# Reading a Binding Site: Antibody Mutants Against an SCP2 Domain Protein

Target, an SCP2 domain-containing protein from an Actinomycetes bacterium: MPAYLSPAWFTEADALLRSSETMSAQSQGVQLVLEQRVGESDSATVWHVRFADGVVSMAAGPADSADVVFVSDTATAEGIRDGSLSAQAAFIAGDLRVEGSINALLEHAEMFAALTDVLGPLR
Starting antibody, heavy-chain and light-chain variable domains: VH: EVQLLESGGGLVQPGGSLRLSCAASGFTYNILAMAWVRQAPGKGLEWVSRIYIVNGETHYADSVKGRFTISRDNSKNTLYLQMNSLRAEDTAVYYCAGERGKLQVLGGSLSLLGFAHWGQGTLVTVSS VL: DIQMTQSPSSLSASVGDRVTITCRASQSVKSFLAWYQQKPGKAPKLLIYKASTLQTGVPSRFSGSGSGTEFSLTISGLQPDDFATYYCQQYRGDVYTFGQGTKVEIK

The two are predicted to dock like this:
Amino acid sequence: MPAYLSPAWFTEADALLRSSETMSAQSQGVQLVLEQRVGESDSATVWHVRFADGVVSMAAGPADSADVVFVSDTATAEGIRDGSLSAQAAFIAGDLRVEGSINALLEHAEMFAALTDVLGPLR
Amino acid sequence: EVQLLESGGGLVQPGGSLRLSCAASGFTYNILAMAWVRQAPGKGLEWVSRIYIVNGETHYADSVKGRFTISRDNSKNTLYLQMNSLRAEDTAVYYCAGERGKLQVLGGSLSLLGFAHWGQGTLVTVSS
Amino acid sequence: DIQMTQSPSSLSASVGDRVTITCRASQSVKSFLAWYQQKPGKAPKLLIYKASTLQTGVPSRFSGSGSGTEFSLTISGLQPDDFATYYCQQYRGDVYTFGQGTKVEIK
């Protein structure tokens, strides 16, 4: 298994997303970019997921434009990923922040839940 | 148990201003948004405004845009509604309400689960 | 804004009756719909969210159904505690709206 947020991790995540029939079905008619930032601003690891009308992909680096951005430090992101920290508790504490459109998350909740499931093998 | 207590209602002249407060305590639920909902005497419920706790994003009913401002004091767990340029039709009981939500890990799936928590309301009367 | 229209505006019913209240949206709200009960002088109480999910502590005689633009709340076996006003509320997008209310009165 590739190390979390390593180049190999992004390559495998992108492959999983591009080949997923669930992601293809859930993203029909959707144009949306989700960006994630982990760590301190100067040394943050940044990547994004693009939903483009049945094609879902992941790439390292910031997007030109993102609809939603999740921001957290490394400890928070690792705790959420491995299940030791509740994302909801992290939001309440301010350790996980959301920038951009809350409505984008709400409108596509099923699609984002599927994203979580498809990436589950990478932990 | 979550408890919401509104205050700051009263009698005010047309064109005047008033600030409502909602003190929140007993948070054992994950509340992801707070809102103001009003009810004019003998009338139905009208949603006024909402603030998302997670990012501070605000939204307003058209009837109050430009006149009302919702805000929250992060340190005091208190919701506010600043009401300016008040009109007779703003006369109502104003409720503070908490909207529960769920956030799923990885990918950030979010859902809202309705206004599960309500205060008892504070009366605002706009009259000459 | 999405307009929510409830039907009927009021109804009279007896204890034990089955009553159904409908709510129609001017455009699709998917399943982003909640139902509330309100008694005179009291704050509203959440009954149902996500069109059909019963809030914790709400009796199972309450049920909700529908999606898109047409929704209903059914009370099976009306009890004395159920005489109240009922509101639907859409929560899709930036602006929420309530229906005008349905008063359920004792016959």

## The site and the starting contacts

Numbering runs sequentially along each chain. The target offers a largely greasy surface, built from helix residues such as Phe91, Leu105, Leu106 and Ala113, with polar spots at Gln88, Asn103, Glu107 and Thr116.

In the starting antibody, heavy-chain Tyr52 and Val54 (CDR-H2) lie against target Ile102, and Val54 also meets Phe91. In CDR-H3, heavy-chain Leu103 reaches Ala87 and Phe91, while Leu110 and Leu112 cover Leu106. Light-chain Lys30 and Arg92 pair with the acidic Glu107.

Structures and binding outcomes alike are computed from predicted models, not measured at the bench. Each mutant is compared with the parent, the best design so far, and replaces it only if predicted to bind better.

## Light-chain Gly93 and its heavy-chain companions

Heavy-chain Gly108→Ser is paired with light-chain Gly93→Ser. Gly108 only grazes target Phe70, Leu105 and Phe112; the backbone of Gly93 hydrogen-bonds to Asn103. Does this double mutation weaken the predicted interaction between the binder and the target?

Yes, it weakens it greatly, and the parent stands. The model no longer places either serine reliably against the target. One inference is that a side chain is unwelcome at one or both glycines, but the pair cannot say which.

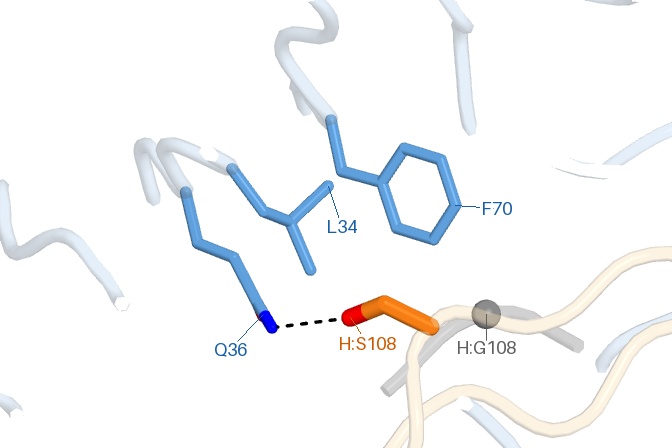
Close-up of heavy-chain Gly108→Ser, old side chain gray and new one orange, with target Leu34, Gln36 and Phe70 in blue. Here and below, any dashes link polar atoms that lie close in one sampled model; some don't hold up in repeat predictions, and the text doesn't count them.

Next, heavy-chain Tyr52→Phe joins light-chain Gly93→His. Tyr52 rests on target Ile102, and Gly93 still makes its backbone bond to Asn103. Would this mutant be expected to bind the target less well than the parent?

Yes, far less well, so the parent is kept. Again no dependable placement emerges. Histidine's bulk at Gly93 may be the trouble, though the tyrosine change came with it.

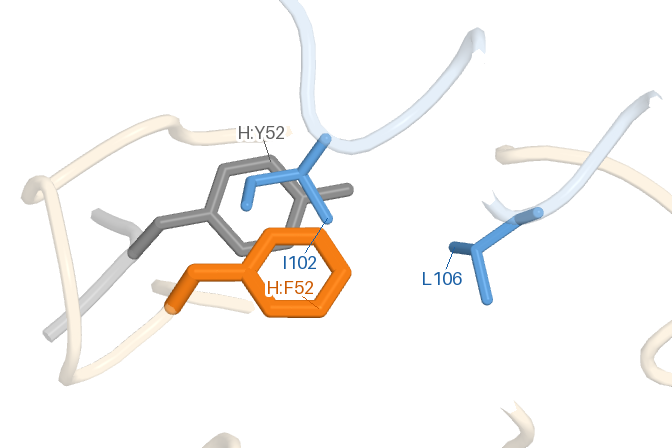
Close-up of heavy-chain Tyr52→Phe with target Ile102 and Leu106.

## The later half of CDR-H3

Heavy-chain Ser111 merely brushes target Leu106. What is the predicted binding outcome of Ser111→Asp?

A reduction; the parent is unchanged. Asp111 brushes Leu106 just as serine did, while neighboring heavy-chain Ser109 loses its contact with Ala113. A negative charge beside a greasy leucine plausibly costs something, but the contacts explain little.

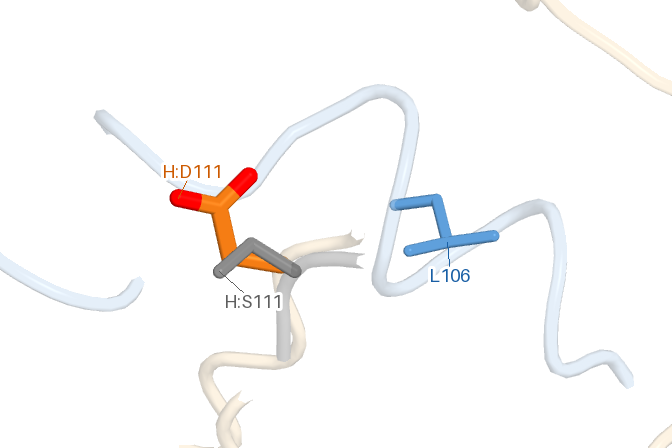
Close-up of heavy-chain Ser111→Asp with target Leu106.

Heavy-chain Leu110 sits against target Leu105 and Leu106. Is predicted binding worse or better with Leu110→Gly?

Worse, and the parent stays. Gly110 only skims Leu106 and Ala109. Heavy-chain Tyr52 gains a hydrogen bond to Asn103 and contact with Leu106, yet these gains do not compensate. Probably the lost greasy side chain matters more.

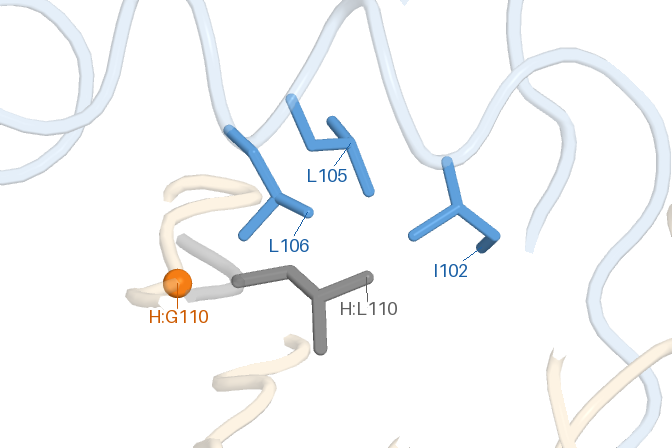
Close-up of heavy-chain Leu110→Gly with target Ile102, Leu105 and Leu106.

## The first half of CDR-H3 and its neighbors

Heavy-chain Leu103 nestles against target Ala87 and Phe91. Does Leu103→Glu weaken the predicted interaction?

Yes, by a wide margin, and the parent holds its place. The model finds no trustworthy position for Glu103. A charged side chain is likely a poor match for a nonpolar patch.

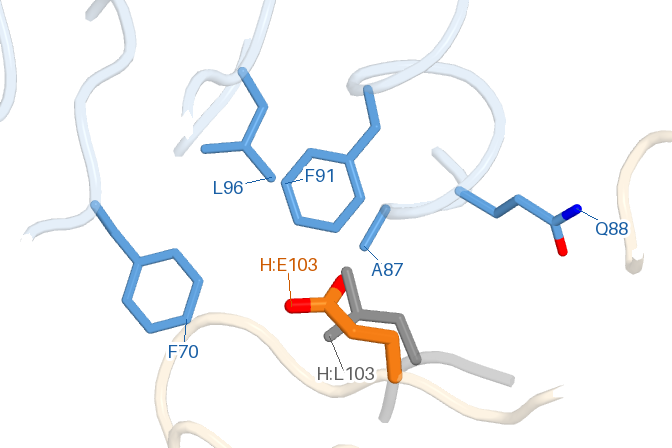
Close-up of heavy-chain Leu103→Glu with target Phe70, Ala87, Gln88, Phe91 and Leu96.

Now three heavy-chain mutations arrive together: Gly101→Phe, Gln104→Asp and Ser109→Met. Gly101 makes a backbone hydrogen bond to target Gln88, Gln104 has no steady contact, and Ser109 touches Ala113. Would this mutant be expected to bind less well than the parent?

No, it is predicted to bind better, and it becomes the new parent. Phe101 keeps the backbone bond and adds contact with Gln88, Phe91 and Ile92. Asp104 hydrogen-bonds to Thr116, and Met109 covers Ala109, Phe112 and Ala113. More greasy contact plus a new polar bond fits the gain, but no single mutation can claim it.

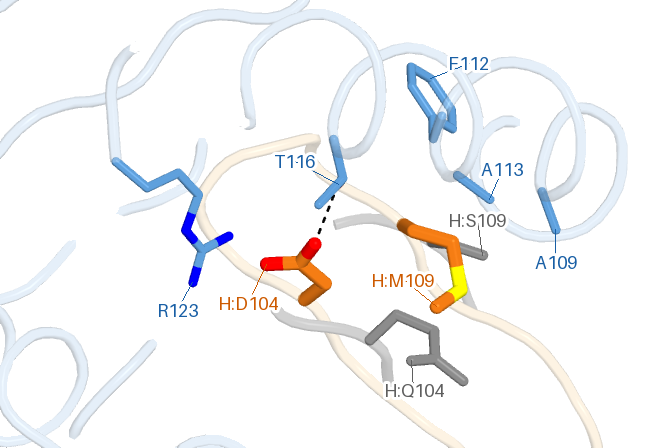
Close-up of heavy-chain Ser109→Met and Gln104→Asp with target Ala109, Phe112, Ala113, Thr116 and Arg123.

From this parent, heavy-chain Ile53→Trp, Asp104→Phe and Leu112→Tyr are combined. Ile53 has no steady target contact, Asp104 holds its bond to Thr116, and Leu112 lies on Leu106. What is the predicted binding outcome?

A large reduction, so the parent remains. None of the three new aromatic residues makes a steady contact, and the hydrogen bonds from heavy-chain Tyr52 and light-chain Asp94 to Asn103 vanish too. The likely lesson is that added bulk helps only where the target can receive it; the blame cannot be divided.

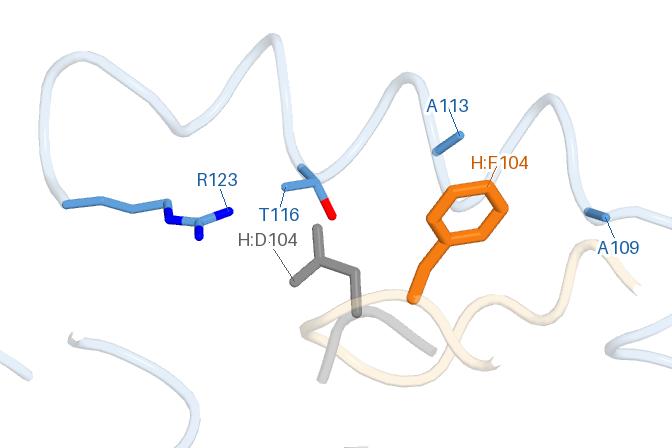
Close-up of heavy-chain Asp104→Phe with target Ala109, Ala113, Thr116 and Arg123.

## The CDR-H2 loop

Heavy-chain Tyr52→Phe returns, this time with heavy-chain Val54→Ile. Tyr52 touches target Ile102 and Leu106 and hydrogen-bonds to Asn103; Val54 touches Phe91 and Ile92. Is predicted binding worse or better?

Better, and this mutant is the new parent. Phe52 keeps both greasy contacts but gives up the hydrogen bond, while Ile54 adds Ile102 to its contacts. Isoleucine's slightly larger nonpolar side chain may help here, though the two mutations are not separated.

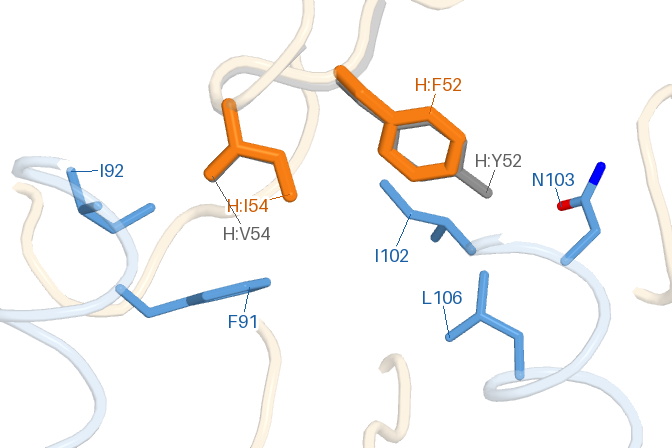
Close-up of heavy-chain Val54→Ile and Tyr52→Phe with target Phe91, Ile92, Ile102, Asn103 and Leu106.

Heavy-chain Asn55 now only grazes target Ile102. Does Asn55→Asp weaken the predicted interaction?

No, the interaction is predicted to tighten, and the mutant takes over as parent. Yet Asp55 grazes Ile102 just as before, and two contacts elsewhere disappear: heavy-chain Ile54 with Ile102 and light-chain Asp94 with Asn103. The listed contacts do not explain this improvement.

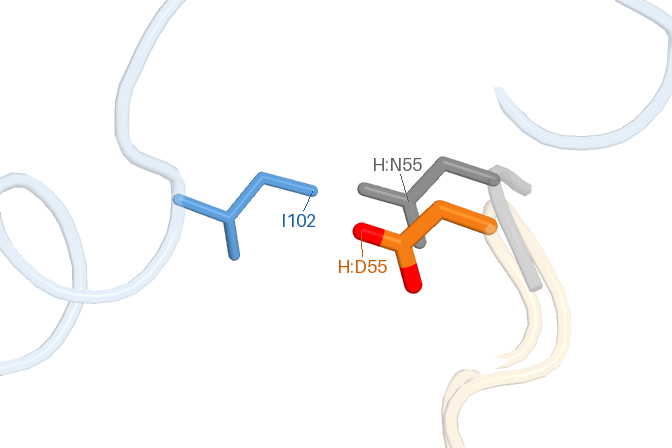
Close-up of heavy-chain Asn55→Asp with target Ile102.

## The CDR-H3 core and its glycines

Three heavy-chain mutations come together: Ile54→Leu, Leu103→Phe and Asp104→Thr. Ile54 touches target Phe91 and Ile92; Leu103 touches Phe70, Ala87 and Phe91; Asp104 bonds to and rests on Thr116. Would this mutant be expected to bind less well than the parent?

Yes, much less well, and the parent survives. Leu54 keeps its contacts, and Phe103 even adds Leu96 and a backbone bond to Gln88. Thr104, however, barely meets Thr116. Losing the acidic side chain's bond is a plausible cause, not an isolated one.

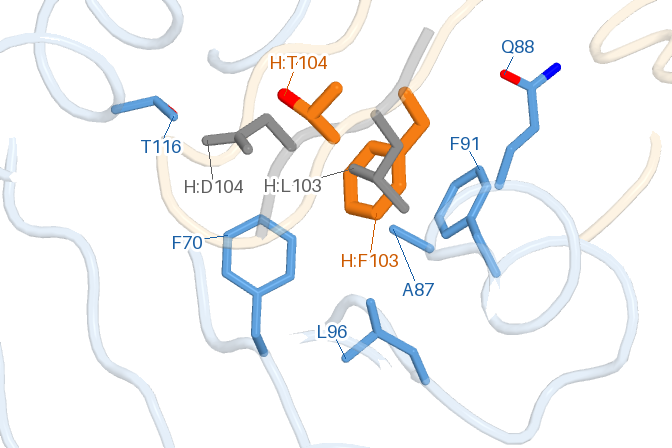
Close-up of heavy-chain Leu103→Phe and Asp104→Thr with target Phe70, Ala87, Gln88, Phe91, Leu96 and Thr116.

Heavy-chain Gly108 lightly touches target Leu34, Phe70, Leu105 and Phe112. What is the predicted outcome of Gly108→Ala?

No meaningful shift, so the parent is retained. Ala108 settles on Leu34, Phe70 and Phe112, but heavy-chain Val105 loses its backbone bond to Gln36 and Leu106 its contact with Trp9. The gains and losses may roughly cancel.

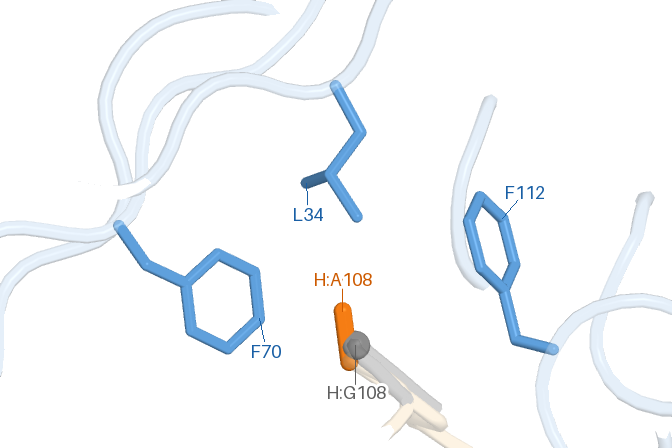
Close-up of heavy-chain Gly108→Ala with target Leu34, Phe70 and Phe112.

Heavy-chain Leu110→Gly is now tested in the improved parent, where Leu110 still covers target Leu105 and Leu106. Is predicted binding worse or better?

Much worse, and the parent is untouched. This time the model cannot settle Gly110 at the site at all. As before, the missing nonpolar side chain is the likely reason.

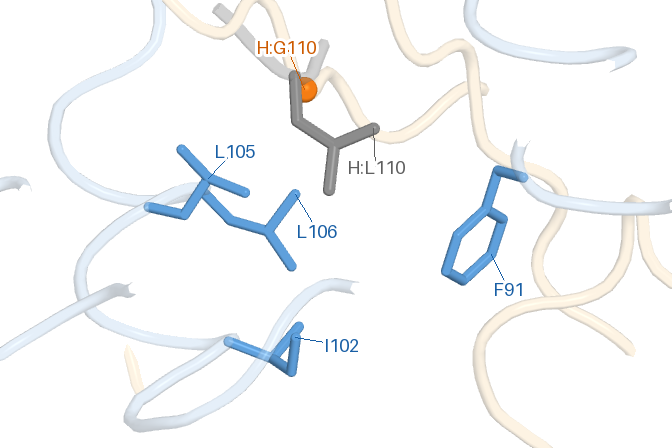
Close-up of heavy-chain Leu110→Gly in the later parent with target Phe91, Ile102, Leu105 and Leu106.

Heavy-chain Gly107→Ser and Leu110→Tyr are joined by light-chain Phe32→His. Gly107 makes a backbone hydrogen bond to target Thr116, Leu110 covers Leu105 and Leu106, and Phe32 lies against Glu107. Does this triple mutation weaken the predicted interaction?

Yes, severely; the parent stays. No reliable placement remains for any of the three. Tyrosine's larger, more polar side chain may suit leucine's place poorly, but the other two changes could be equally at fault.

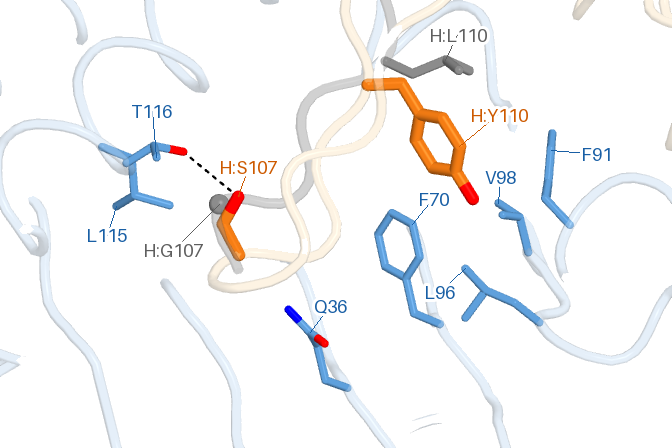
Close-up of heavy-chain Leu110→Tyr and Gly107→Ser with target Gln36, Phe70, Phe91, Leu96, Val98, Leu115 and Thr116.

Finally for this loop, heavy-chain Ile54→Leu, Asp104→Leu and Gly108→Ile are combined. Ile54 touches target Phe91 and Ile92, Asp104 bonds to Thr116, and Gly108 only grazes its neighbors. Would this mutant be expected to bind less well than the parent?

Yes, far less well, and the parent is kept. Leu54 loses Ile92 and Leu104 has no steady contact, although Ile108 gains Phe112 and Leu115. A nonpolar leucine cannot replace aspartate's hydrogen bond, which may contribute to the loss.

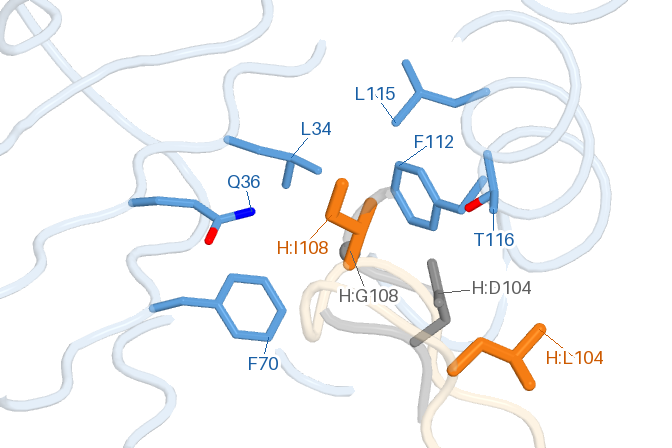
Close-up of heavy-chain Gly108→Ile and Asp104→Leu with target Leu34, Gln36, Phe70, Phe112, Leu115 and Thr116.

## The best design and what the target wants

The overall best is the parent carrying heavy-chain Phe52, Ile54, Asp55, Phe101, Asp104 and Met109. It is predicted to bind far better than the starting antibody.

Best design, heavy-chain and light-chain variable domains: VH: EVQLLESGGGLVQPGGSLRLSCAASGFTYNILAMAWVRQAPGKGLEWVSRIFIIDGETHYADSVKGRFTISRDNSKNTLYLQMNSLRAEDTAVYYCAGERFKLDVLGGMLSLLGFAHWGQGTLVTVSS VL: DIQMTQSPSSLSASVGDRVTITCRASQSVKSFLAWYQQKPGKAPKLLIYKASTLQTGVPSRFSGSGSGTEFSLTISGLQPDDFATYYCQQYRGDVYTFGQGTKVEIK

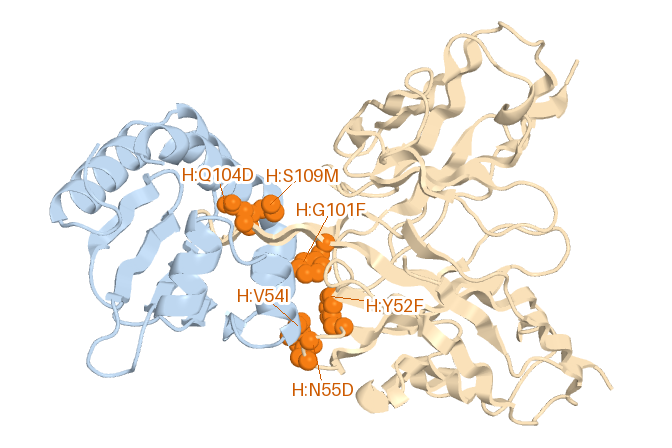
The whole final complex, target pale blue and binder pale orange, with side chains that differ from the start as orange spheres.

The predictions favor a greasy heavy-chain surface with a few well-placed polar contacts. Leucine at heavy-chain 110 has the clearest support: glycine there is predicted to hurt in two different parents, and tyrosine fails in company. Heavy-chain 103 also wants a nonpolar side chain; glutamate alone is strongly disfavored, while phenylalanine keeps the contacts but is tested only within a losing combination.

Phenylalanine at 101 and methionine at 109 extend the greasy contact, and aspartate at 104 meets target Thr116. These three arrive together, so their shares are unknown. Replacing Asp104 with phenylalanine, threonine or leucine always accompanies a large predicted loss, but never as the only change.

In CDR-H2, phenylalanine at 52 and isoleucine at 54 are favored as a pair, and aspartate at 55 is favored alone, for reasons the contacts leave open.

Small residues deserve care. Heavy-chain 108 accepts alanine with little predicted effect, while serine and isoleucine appear only in losing combinations. Light-chain Gly93 is best left alone, since both replacements coincide with large losses. Light-chain Lys30 and Arg92, never varied here, offer positive charge to target Glu107 and are sensible to keep. Above all, avoid charge facing the nonpolar patch at 103, and bulk that finds no contact.